A loop tryptophan, flanked by hydrophobic and basic side chains, marks this site on the target, a bacterial protein annotated as phosphoribosylglycinamide formyltransferase. The binder is a 72-residue helical minibinder. All structures and effects are computational: prediction, not an assay, decides each outcome.

Target sequence: MGDSVKVSLEPRDPAPAKAGPAASAPGPEARAALERVRRISLALPEAHEKVAWGAPTFRVRDRLFVMFVDNHHRDGRLAIWCNAPPGVQGRLVEADPKHFFVPPYVGPGGWIGVRLDTGLEWRVVAGIVREAYKVVAPKRLITALEQARTRV

Starting binder: MNYFQKAFSKAEKHDFTMEKFAVFIKLVIKKYGKNGDVTEKDIEKVLKYMLDNEDKFEEEVEEYEKKFELKQ

Folding the sequences together gives this model.
């Protein structure tokens, strides 16, 4: 078996009987945003990508911290849904509803929706993703991440 | 915290749709979330209950699907 067996297996998780390719094809903005989310998420220690429900998800030790969600149920949003520490969802949505929302399905669990199509700086997005990672990552990986940030 | 990831892992293993997962996680929170710490056994009880009573939850799952369709 070739080393390509572990390459992204998107064909193994095809969208079952989904809308035709032309109707759902991602635009350049969505493709660029996904590339940025991949760079941010996969730079974190032991982070990996896996598809769930037809969407890219980012995990550490198979624990989900970010899901990339493009126009879910035609909601008009290009976004990520992120795990979040207790209380953060309410504070962000109250303070800045232009950029932050309560995502469907996972919102009751305290997750935060972050719009990627409203001009929010990618530095801020990266910080939110890092905090989401810290919610689920083993302590030794969080320590390694924090030590890398404090190097001279 | 941990209950979300444990519930998600079980839902993924059983090929739940996103809507079915939403019903699952709400039920876990409703039945066991008051005391703060939801155990893996609590999650397994809810999972078993849903699997043994799928017809009972079918309407609730469909309501989730309709809710998001009507937003358009």
């Amino acid at each position: 078996m070739g080393d390509s067996v572990k390459v992204s297996l998107e064909p193994r998780d095809p969208a079952p009987a989904k809308a035709g390719p032309a109707a759902s094809a991602p635009g350049p903005e969505a493709r660029a945003a996904l590339e940025r989310v991949r760079r941010i998420s996969l730079a974190l220690p032991e982070a990996h990508e896996k598809v769930a429900w037809g969407a890219p998800t980012f995990r550490v030790r198979d624990r989900l911290f970010v899901m990339f969600v493009d126009n879910h149920h035609r909601d008009g949003r290009l976004a990520i849904w992120c795990n979040a520490p207790p209380g953060v969802q309410g504070r962000l949505v109250e303070a800045d509803p232009k950029h932050f929302f309560v995502p469907p399905y996972v919102g009751p669990g305290g997750w935060i929706g972050v719009r990627l199509d409203t001009g929010l700086e990618w530095r801020v997005v990266a910080g939110i993703v890092r905090e989401a990672y810290k919610v689920v990552a083993p302590k030794r990986l969080i320590t390694a991440l924090e030590q890398a940030r404090t190097r001279v | 915290m941990n209950y979300f990831q444990k519930a998600f892992s079980k839902a993924e293993k059983h090929d739940f749709t996103m809507e079915k997962f939403a019903v699952f996680i709400k039920l876990v929170i409703k039945k066991y979330g008051k005391n703060g710490d939801v155990t893996e056994k609590d999650i397994e009880k809810v999972l078993k209950y849903m699997l043994d009573n799928e017809d009972k939850f079918e309407e609730e799952v469909e309501e989730y699907e309709k809710k998001f369709e009507l937003k358009q």

Each trial mutates the parent, meaning the best binder so far. Mutated residues belong to the binder, and the partners they contact belong to the target.

Trial 1 introduces E12Y/T17L/F68W. In the parent, Glu12 of helix 1 forms a salt bridge with target Arg59, loop residue Thr17 grazes Trp53, and Phe68 of helix 4 rests on His73, Pro104 and Tyr105. The variant's engagement with the target likely fades sharply, and no reliable pose emerges. Tyrosine cannot supply the charge that pairs with Arg59, although the other mutations may also contribute.

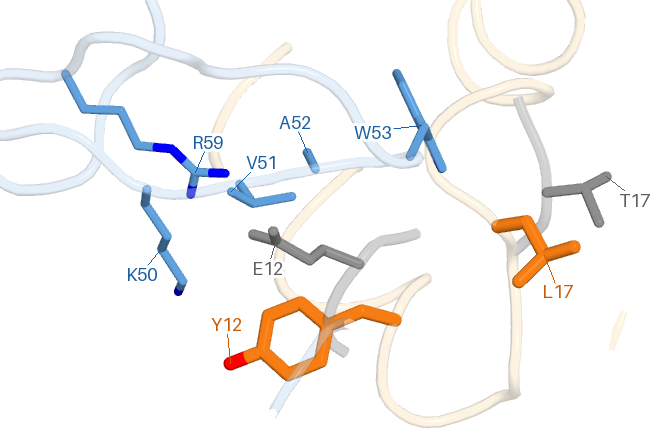
E12Y and T17L, overlaid on the parent's pose near target Trp53 and Arg59, with old side chains gray, new ones orange and target residues blue. These views use one predicted model apiece and draw its polar contacts as dashes; the text counts only contacts that most of the models share.

Trial 2 tests Q5Y/M18Q/E19D. Gln5 hydrogen-bonds to the backbone of target Leu64. In helix 2, Met18 lies against target Trp53, Met67, Trp81 and Tyr105, while Glu19 hydrogen-bonds to His73 and Tyr105. As a result of these mutations, predicted affinity decreases steeply. The model cannot place the binder with confidence; a polar amide at position 18 plausibly suits its largely aromatic surroundings poorly.

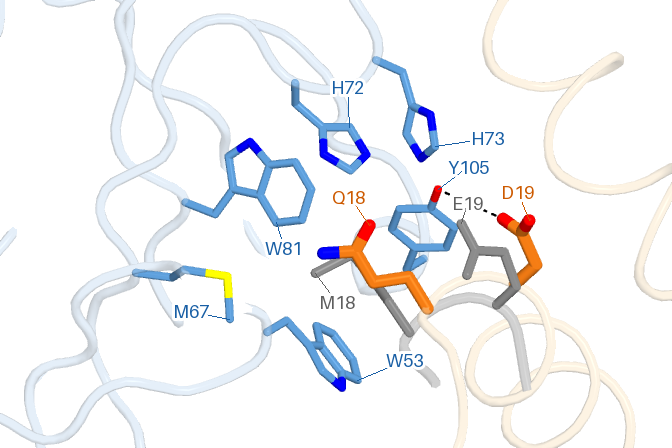
M18Q and E19D with target Trp53, Met67, His73, Trp81 and Tyr105.

Trial 3 makes M18R/F21L/F68M. Met18 and Phe21 both contact target Trp53, and Phe68 covers Pro104 and Tyr105. All told, the variant is predicted to bind more weakly. Its pose is uncertain, but the cost of burying an arginine among hydrophobic residues is a reasonable suspect.

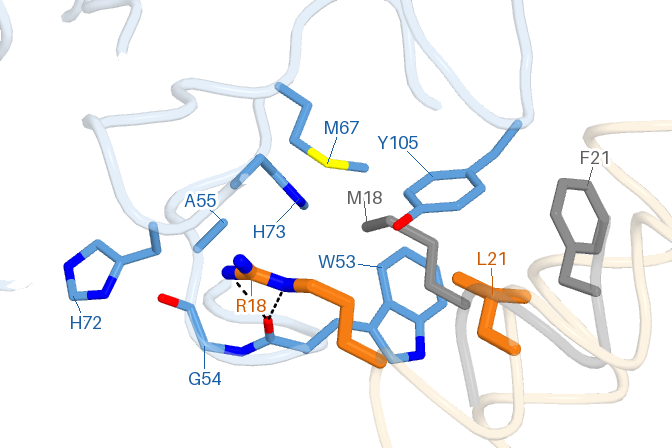
M18R and F21L with target Trp53, Met67 and Tyr105.

Trial 4 combines F8R/E12D/A22L. Phe8 of helix 1 sits against target Trp53, Arg59 and Leu64, Glu12 pairs with Arg59, and Ala22 touches Tyr105. Engagement likely fades markedly, leaving no dependable pose. Arginine at position 8 would replace a nonpolar ring with a positive charge beside Arg59, and the shorter aspartate may not reach its partner.

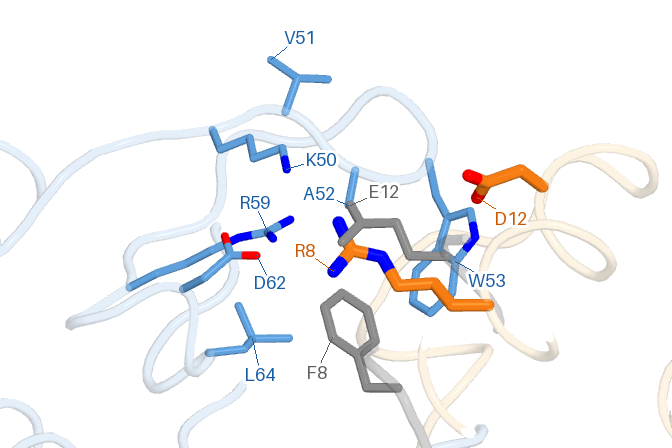
F8R and E12D, overlaid on the parent's pose near target Trp53, Arg59 and Leu64.

Trial 5 introduces M18F/A22G/F68V, at three positions that all touch target Tyr105. As a result, predicted affinity holds, and the parent is retained. Phe18 keeps the methionine's partners and adds target His72, Gly22 only brushes Tyr105, and Val68 keeps Pro104 and Tyr105 but loses His73. Binder Tyr64 also gains a hydrogen bond to the Tyr105 backbone. Position 18 appears to accept a larger side chain that remains hydrophobic.

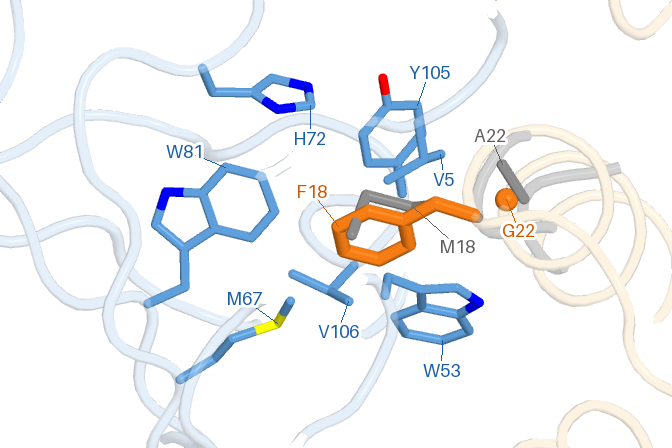
M18F and A22G with target Trp53, His72, Trp81 and Tyr105.

Trial 6 tests F21L/D42E/F68I. Phe21 leans on target Trp53, Asp42 of helix 3 has no lasting contact, and Phe68 meets His73, Pro104 and Tyr105. Overall, the variant is expected to bind more weakly. Leu21 still reaches Trp53, but Ile68 loses Pro104. Binder Phe8 gains target Val106 and Trp111 as binder Phe4 leaves them, and Gln5 loses Val136. These exchanges do not point clearly to one cause.

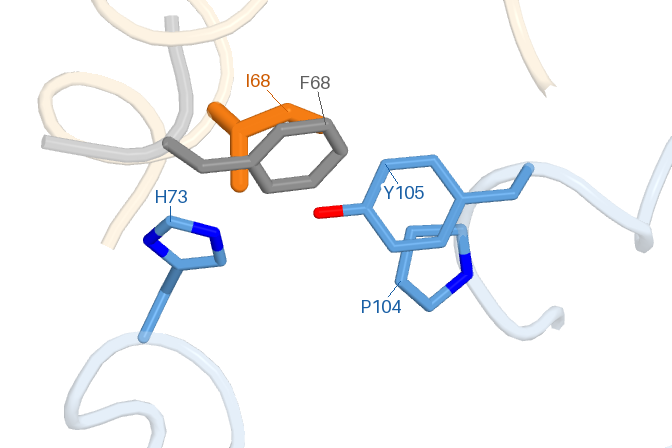
F68I with target His73, Pro104 and Tyr105.

Trial 7 makes F4Y/F8H/F16I. Phe4 of helix 1 contacts target Val106 and Trp111, Phe8 contacts Trp53, Arg59 and Leu64, and the backbone of loop residue Phe16 hydrogen-bonds to Trp53. Engagement likely falls away sharply, and no credible complex is modelled. Both helix 1 mutations add polarity against a largely nonpolar surface, which may account for the loss.

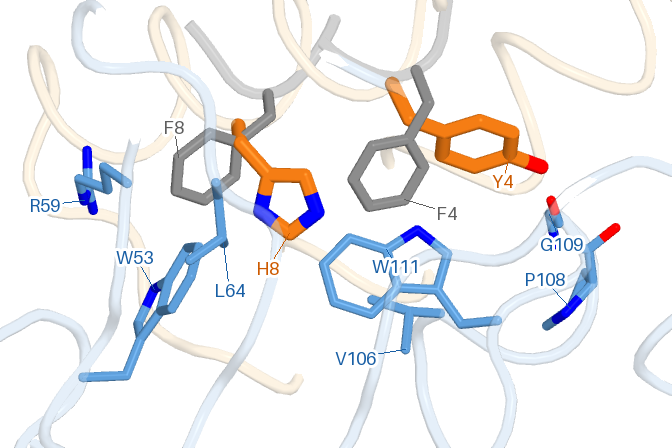
F4Y and F8H with target Trp53, Leu64, Val106 and Trp111.

Trial 8 combines F16W/T17S/E19K. Phe16 bonds to target Trp53 through its backbone, Thr17 skims the same residue, and Glu19 hydrogen-bonds to His73 and Tyr105. With these mutations, predicted affinity holds, so the parent stands. The pose shifts, yet Trp16 keeps the backbone bond, which requires no particular side chain. Lys19 loses the hydrogen bonds but still lies against Tyr105, suggesting that they are dispensable here.

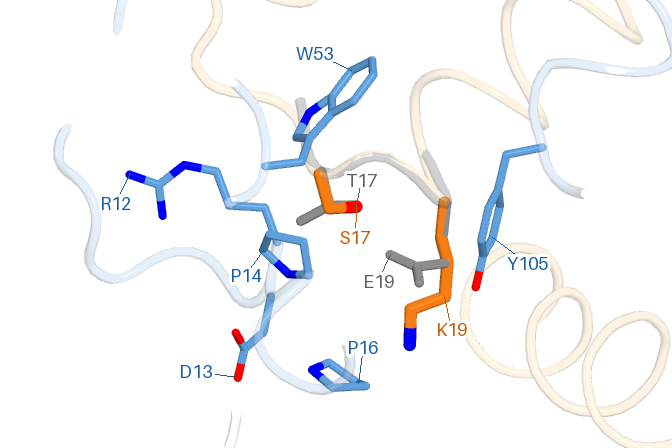
E19K and T17S, with the parent overlaid on the new pose, near target Pro14, Pro16, Trp53 and Tyr105.

Trial 9 introduces A11S/F21L/A22G. Ala11 of helix 1 makes no persistent contact, Phe21 touches target Trp53, and Ala22 touches Tyr105. All told, the variant is predicted to bind more strongly, and it becomes the parent. In a shifted pose, Ser11 hydrogen-bonds to Trp53, Leu21 stays against that ring, and Gly22 only grazes Tyr105. Binder Phe8 exchanges target Arg59 for Val106 and Trp111. The serine's bond is an attractive explanation, since the other two mutations appeared earlier without a gain, but no variant isolates it.

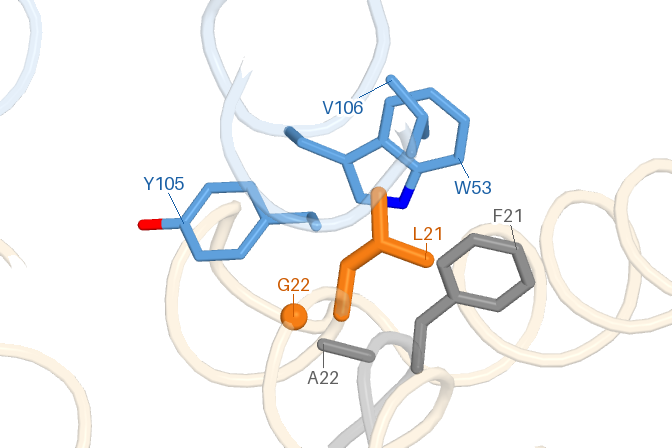
F21L and A22G with target Trp53, Tyr105 and Val106.

Trial 10 tests Q5M/F16L/F68L. Gln5 lies along target Arg63 and bonds to the Leu64 backbone, Phe16 now just brushes Trp53, and Phe68 rests on Pro104 and Tyr105. Engagement likely fades substantially, with no trustworthy pose. Methionine resembles glutamine in length but lacks its amide, so a lost hydrogen bond may be part of the cause.

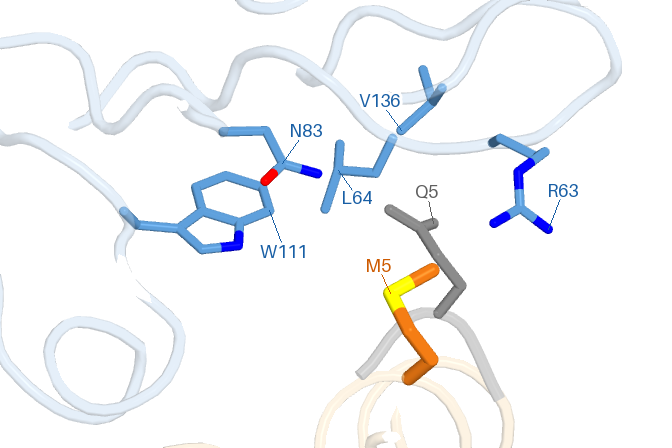
Q5M with target Arg63, Leu64 and Val136.

Trial 11 makes E12Q/E19M/F68V. Glu12 now forms salt bridges with both Lys50 and Arg59 of the target, Glu19 hydrogen-bonds to His73, and Phe68 contacts Pro104 and Tyr105. As a result of the mutations, predicted affinity drops steeply, and the pose is unresolved. Earlier variants tolerated Val68 and the loss of Glu19, so suspicion falls on neutralizing position 12, albeit in a different parent.

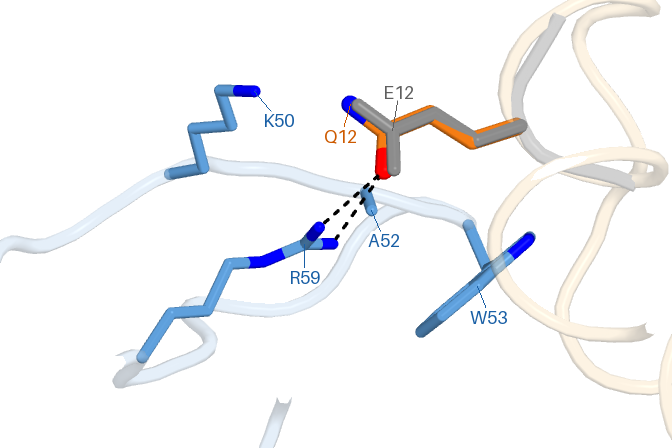
E12Q with target Lys50, Ala52, Trp53 and Arg59.

Trial 12 combines F4S/G22I/Y64W. Phe4 covers target Val106 and Gly109, Gly22 lies close to Tyr105, and Tyr64 of helix 4 contacts Tyr105 and bonds to its backbone. On balance, the variant is expected to bind far more weakly. No convincing pose is found. Serine would give up nonpolar contact at position 4, while the two bulkier residues could crowd Tyr105.

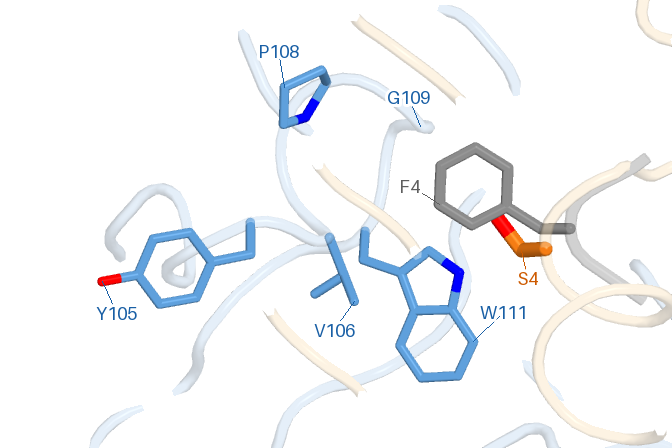
F4S with target Val106, Gly109 and Trp111.

Trial 13 introduces M1S/S9A/Y64N. Met1 and Ser9 have no sustained contact with the target, whereas Tyr64 lies against its Tyr105 and bonds to that residue's backbone. Engagement likely intensifies, and all three mutations are carried forward. None of the new residues makes a stable contact, so the interface does not explain the gain. Alanine may favor the helix at position 9, and the tyrosine at 64 is apparently not essential.

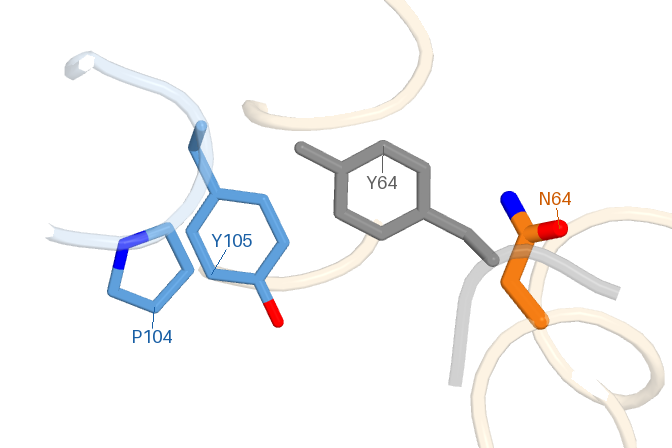
Y64N with target Pro104 and Tyr105.

Trial 14 tests Q5W/F8L/E12G. Gln5 bonds to the target's Leu64 backbone, Phe8 spans Trp53, Leu64, Val106 and Trp111, and Glu12 pairs with Lys50 and Arg59. As a result of these substitutions, computed affinity decreases greatly, and the binder has no well-defined placement. An amide, an aromatic ring and a charge leave helix 1 together, so their contributions cannot be separated.

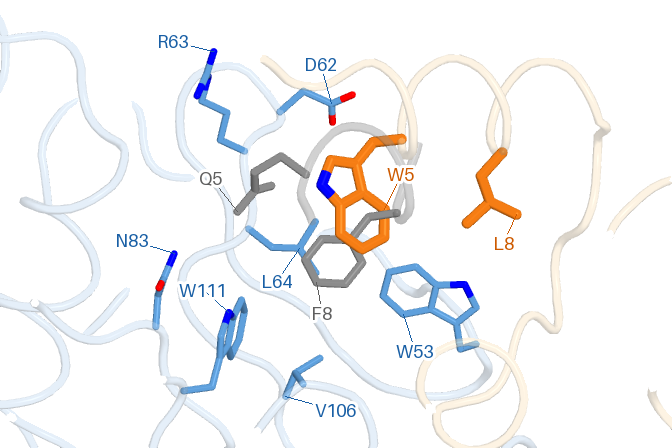
Q5W and F8L, overlaid on the parent's pose near target Trp53, Arg63, Leu64 and Trp111.

Trial 15 makes F4L/D15G/K71A. Phe4 contacts target Val106, Pro108 and Gly109, while loop residues Asp15 and Lys71 have no regular partner. All told, the variant is predicted to bind more strongly and replaces the parent. The pose shifts: Leu4 trades Pro108 for Trp111, and Ala71 grazes Asp75. Elsewhere in the binder, Tyr3 bonds to the target's Gly109 backbone, Phe8 reaches Met67, and Glu19 forms a salt bridge with Arg74. The smaller leucine may let helix 1 seat better, though the loop mutations could share the credit.

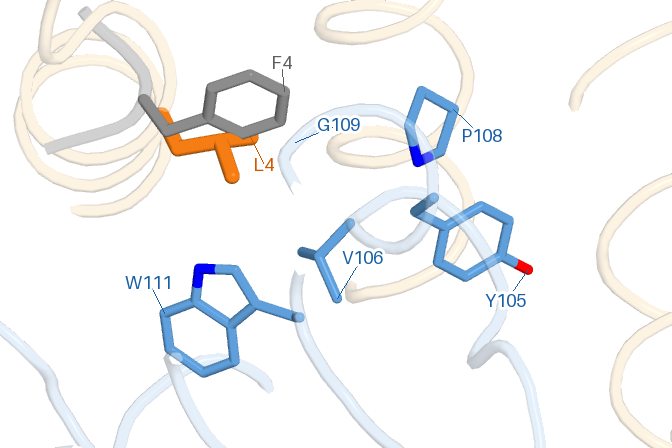
F4L with target Val106, Pro108, Gly109 and Trp111.

Trial 16 combines L4E/F16Y/E19K. Leu4 sits on target Val106, Gly109 and Trp111, Phe16 skims Trp53, and Glu19 pairs with Arg74. Engagement likely fades sharply. In an altered pose, Glu4 hydrogen-bonds to Trp111 but leaves Val106, Tyr16 bonds to Trp53 through its backbone, and Lys19 lies against Tyr105. The Arg74 salt bridge and binder Tyr3's hydrogen bond both disappear. A charge on the nonpolar patch is probably costly, and E19K, tolerated earlier, now has a salt bridge to break.

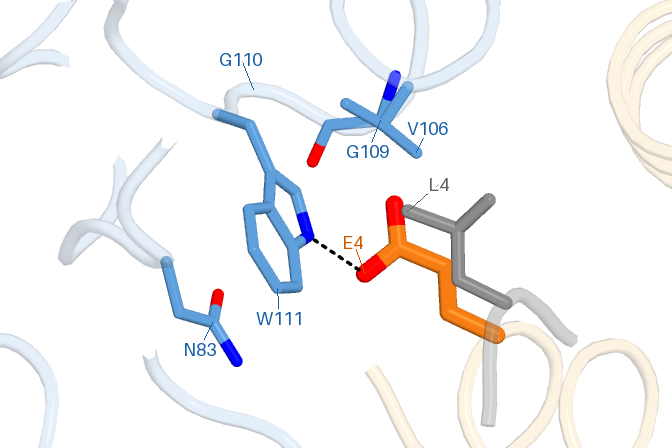
L4E with target Val106, Gly109 and Trp111.

Trial 17 introduces M18L/E69M/L70M. Met18 contacts target Trp53, Trp81 and Tyr105; in helix 4, Glu69 brushes Arg74 and Leu70 has no consistent partner. After these mutations, predicted affinity holds, and the parent is kept. Leu18 preserves the aromatic contacts, again suggesting that hydrophobicity matters more than exact shape. As the pose shifts, Met69 meets target Lys6, while binder Phe8 loses Met67 and Phe68 loses Tyr105.

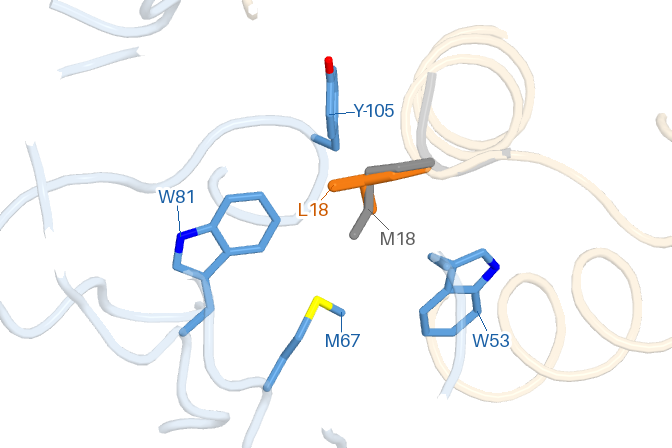
M18L, with the parent overlaid on the new pose, near target Trp53, Met67, Trp81 and Tyr105.

The best design is the trial 15 variant, carrying M1S/F4L/S9A/A11S/D15G/F21L/A22G/Y64N/K71A. Its interface is modelled with confidence, and it is predicted to bind far more strongly than the starting binder.

Final binder: SNYLQKAFAKSEKHGFTMEKLGVFIKLVIKKYGKNGDVTEKDIEKVLKYMLDNEDKFEEEVEENEKKFELAQ

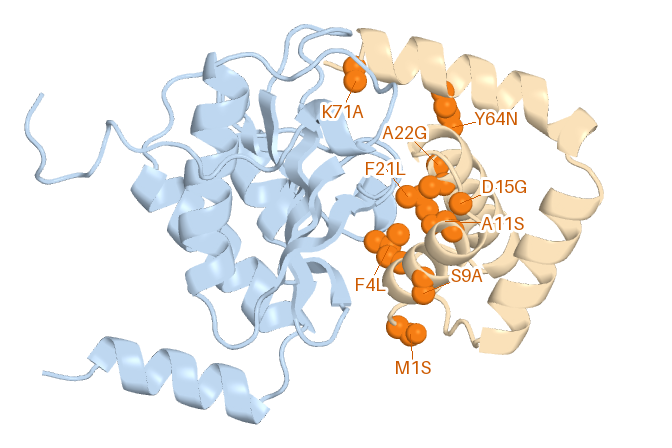
The whole final complex, with the target pale blue, the binder pale orange and side chains that differ from the start as orange spheres.

The predictions favor a binder that surrounds target Trp53 and covers the nonpolar surface around Tyr105, Val106 and Trp111. Helix 1 does best with leucine or phenylalanine at 4, phenylalanine at 8, glutamine at 5 for the target's Leu64 backbone, serine at 11 for Trp53, and glutamate at 12 for Lys50 and Arg59. Every variant replacing Gln5, Phe8 or Glu12 fares far worse, though always with other mutations present.

Helix 2 favors methionine, leucine or phenylalanine at 18, accepts leucine at 21, and in the final pose uses glutamate at 19 to pair with target Arg74. Phe68 usefully covers target Pro104 and Tyr105, while binder position 64 need not be aromatic. The predictions argue against polar or charged side chains at 4, 8 and 18, against losing the charge or reach of Glu12, and, more tentatively, against anything bulkier than alanine at 22.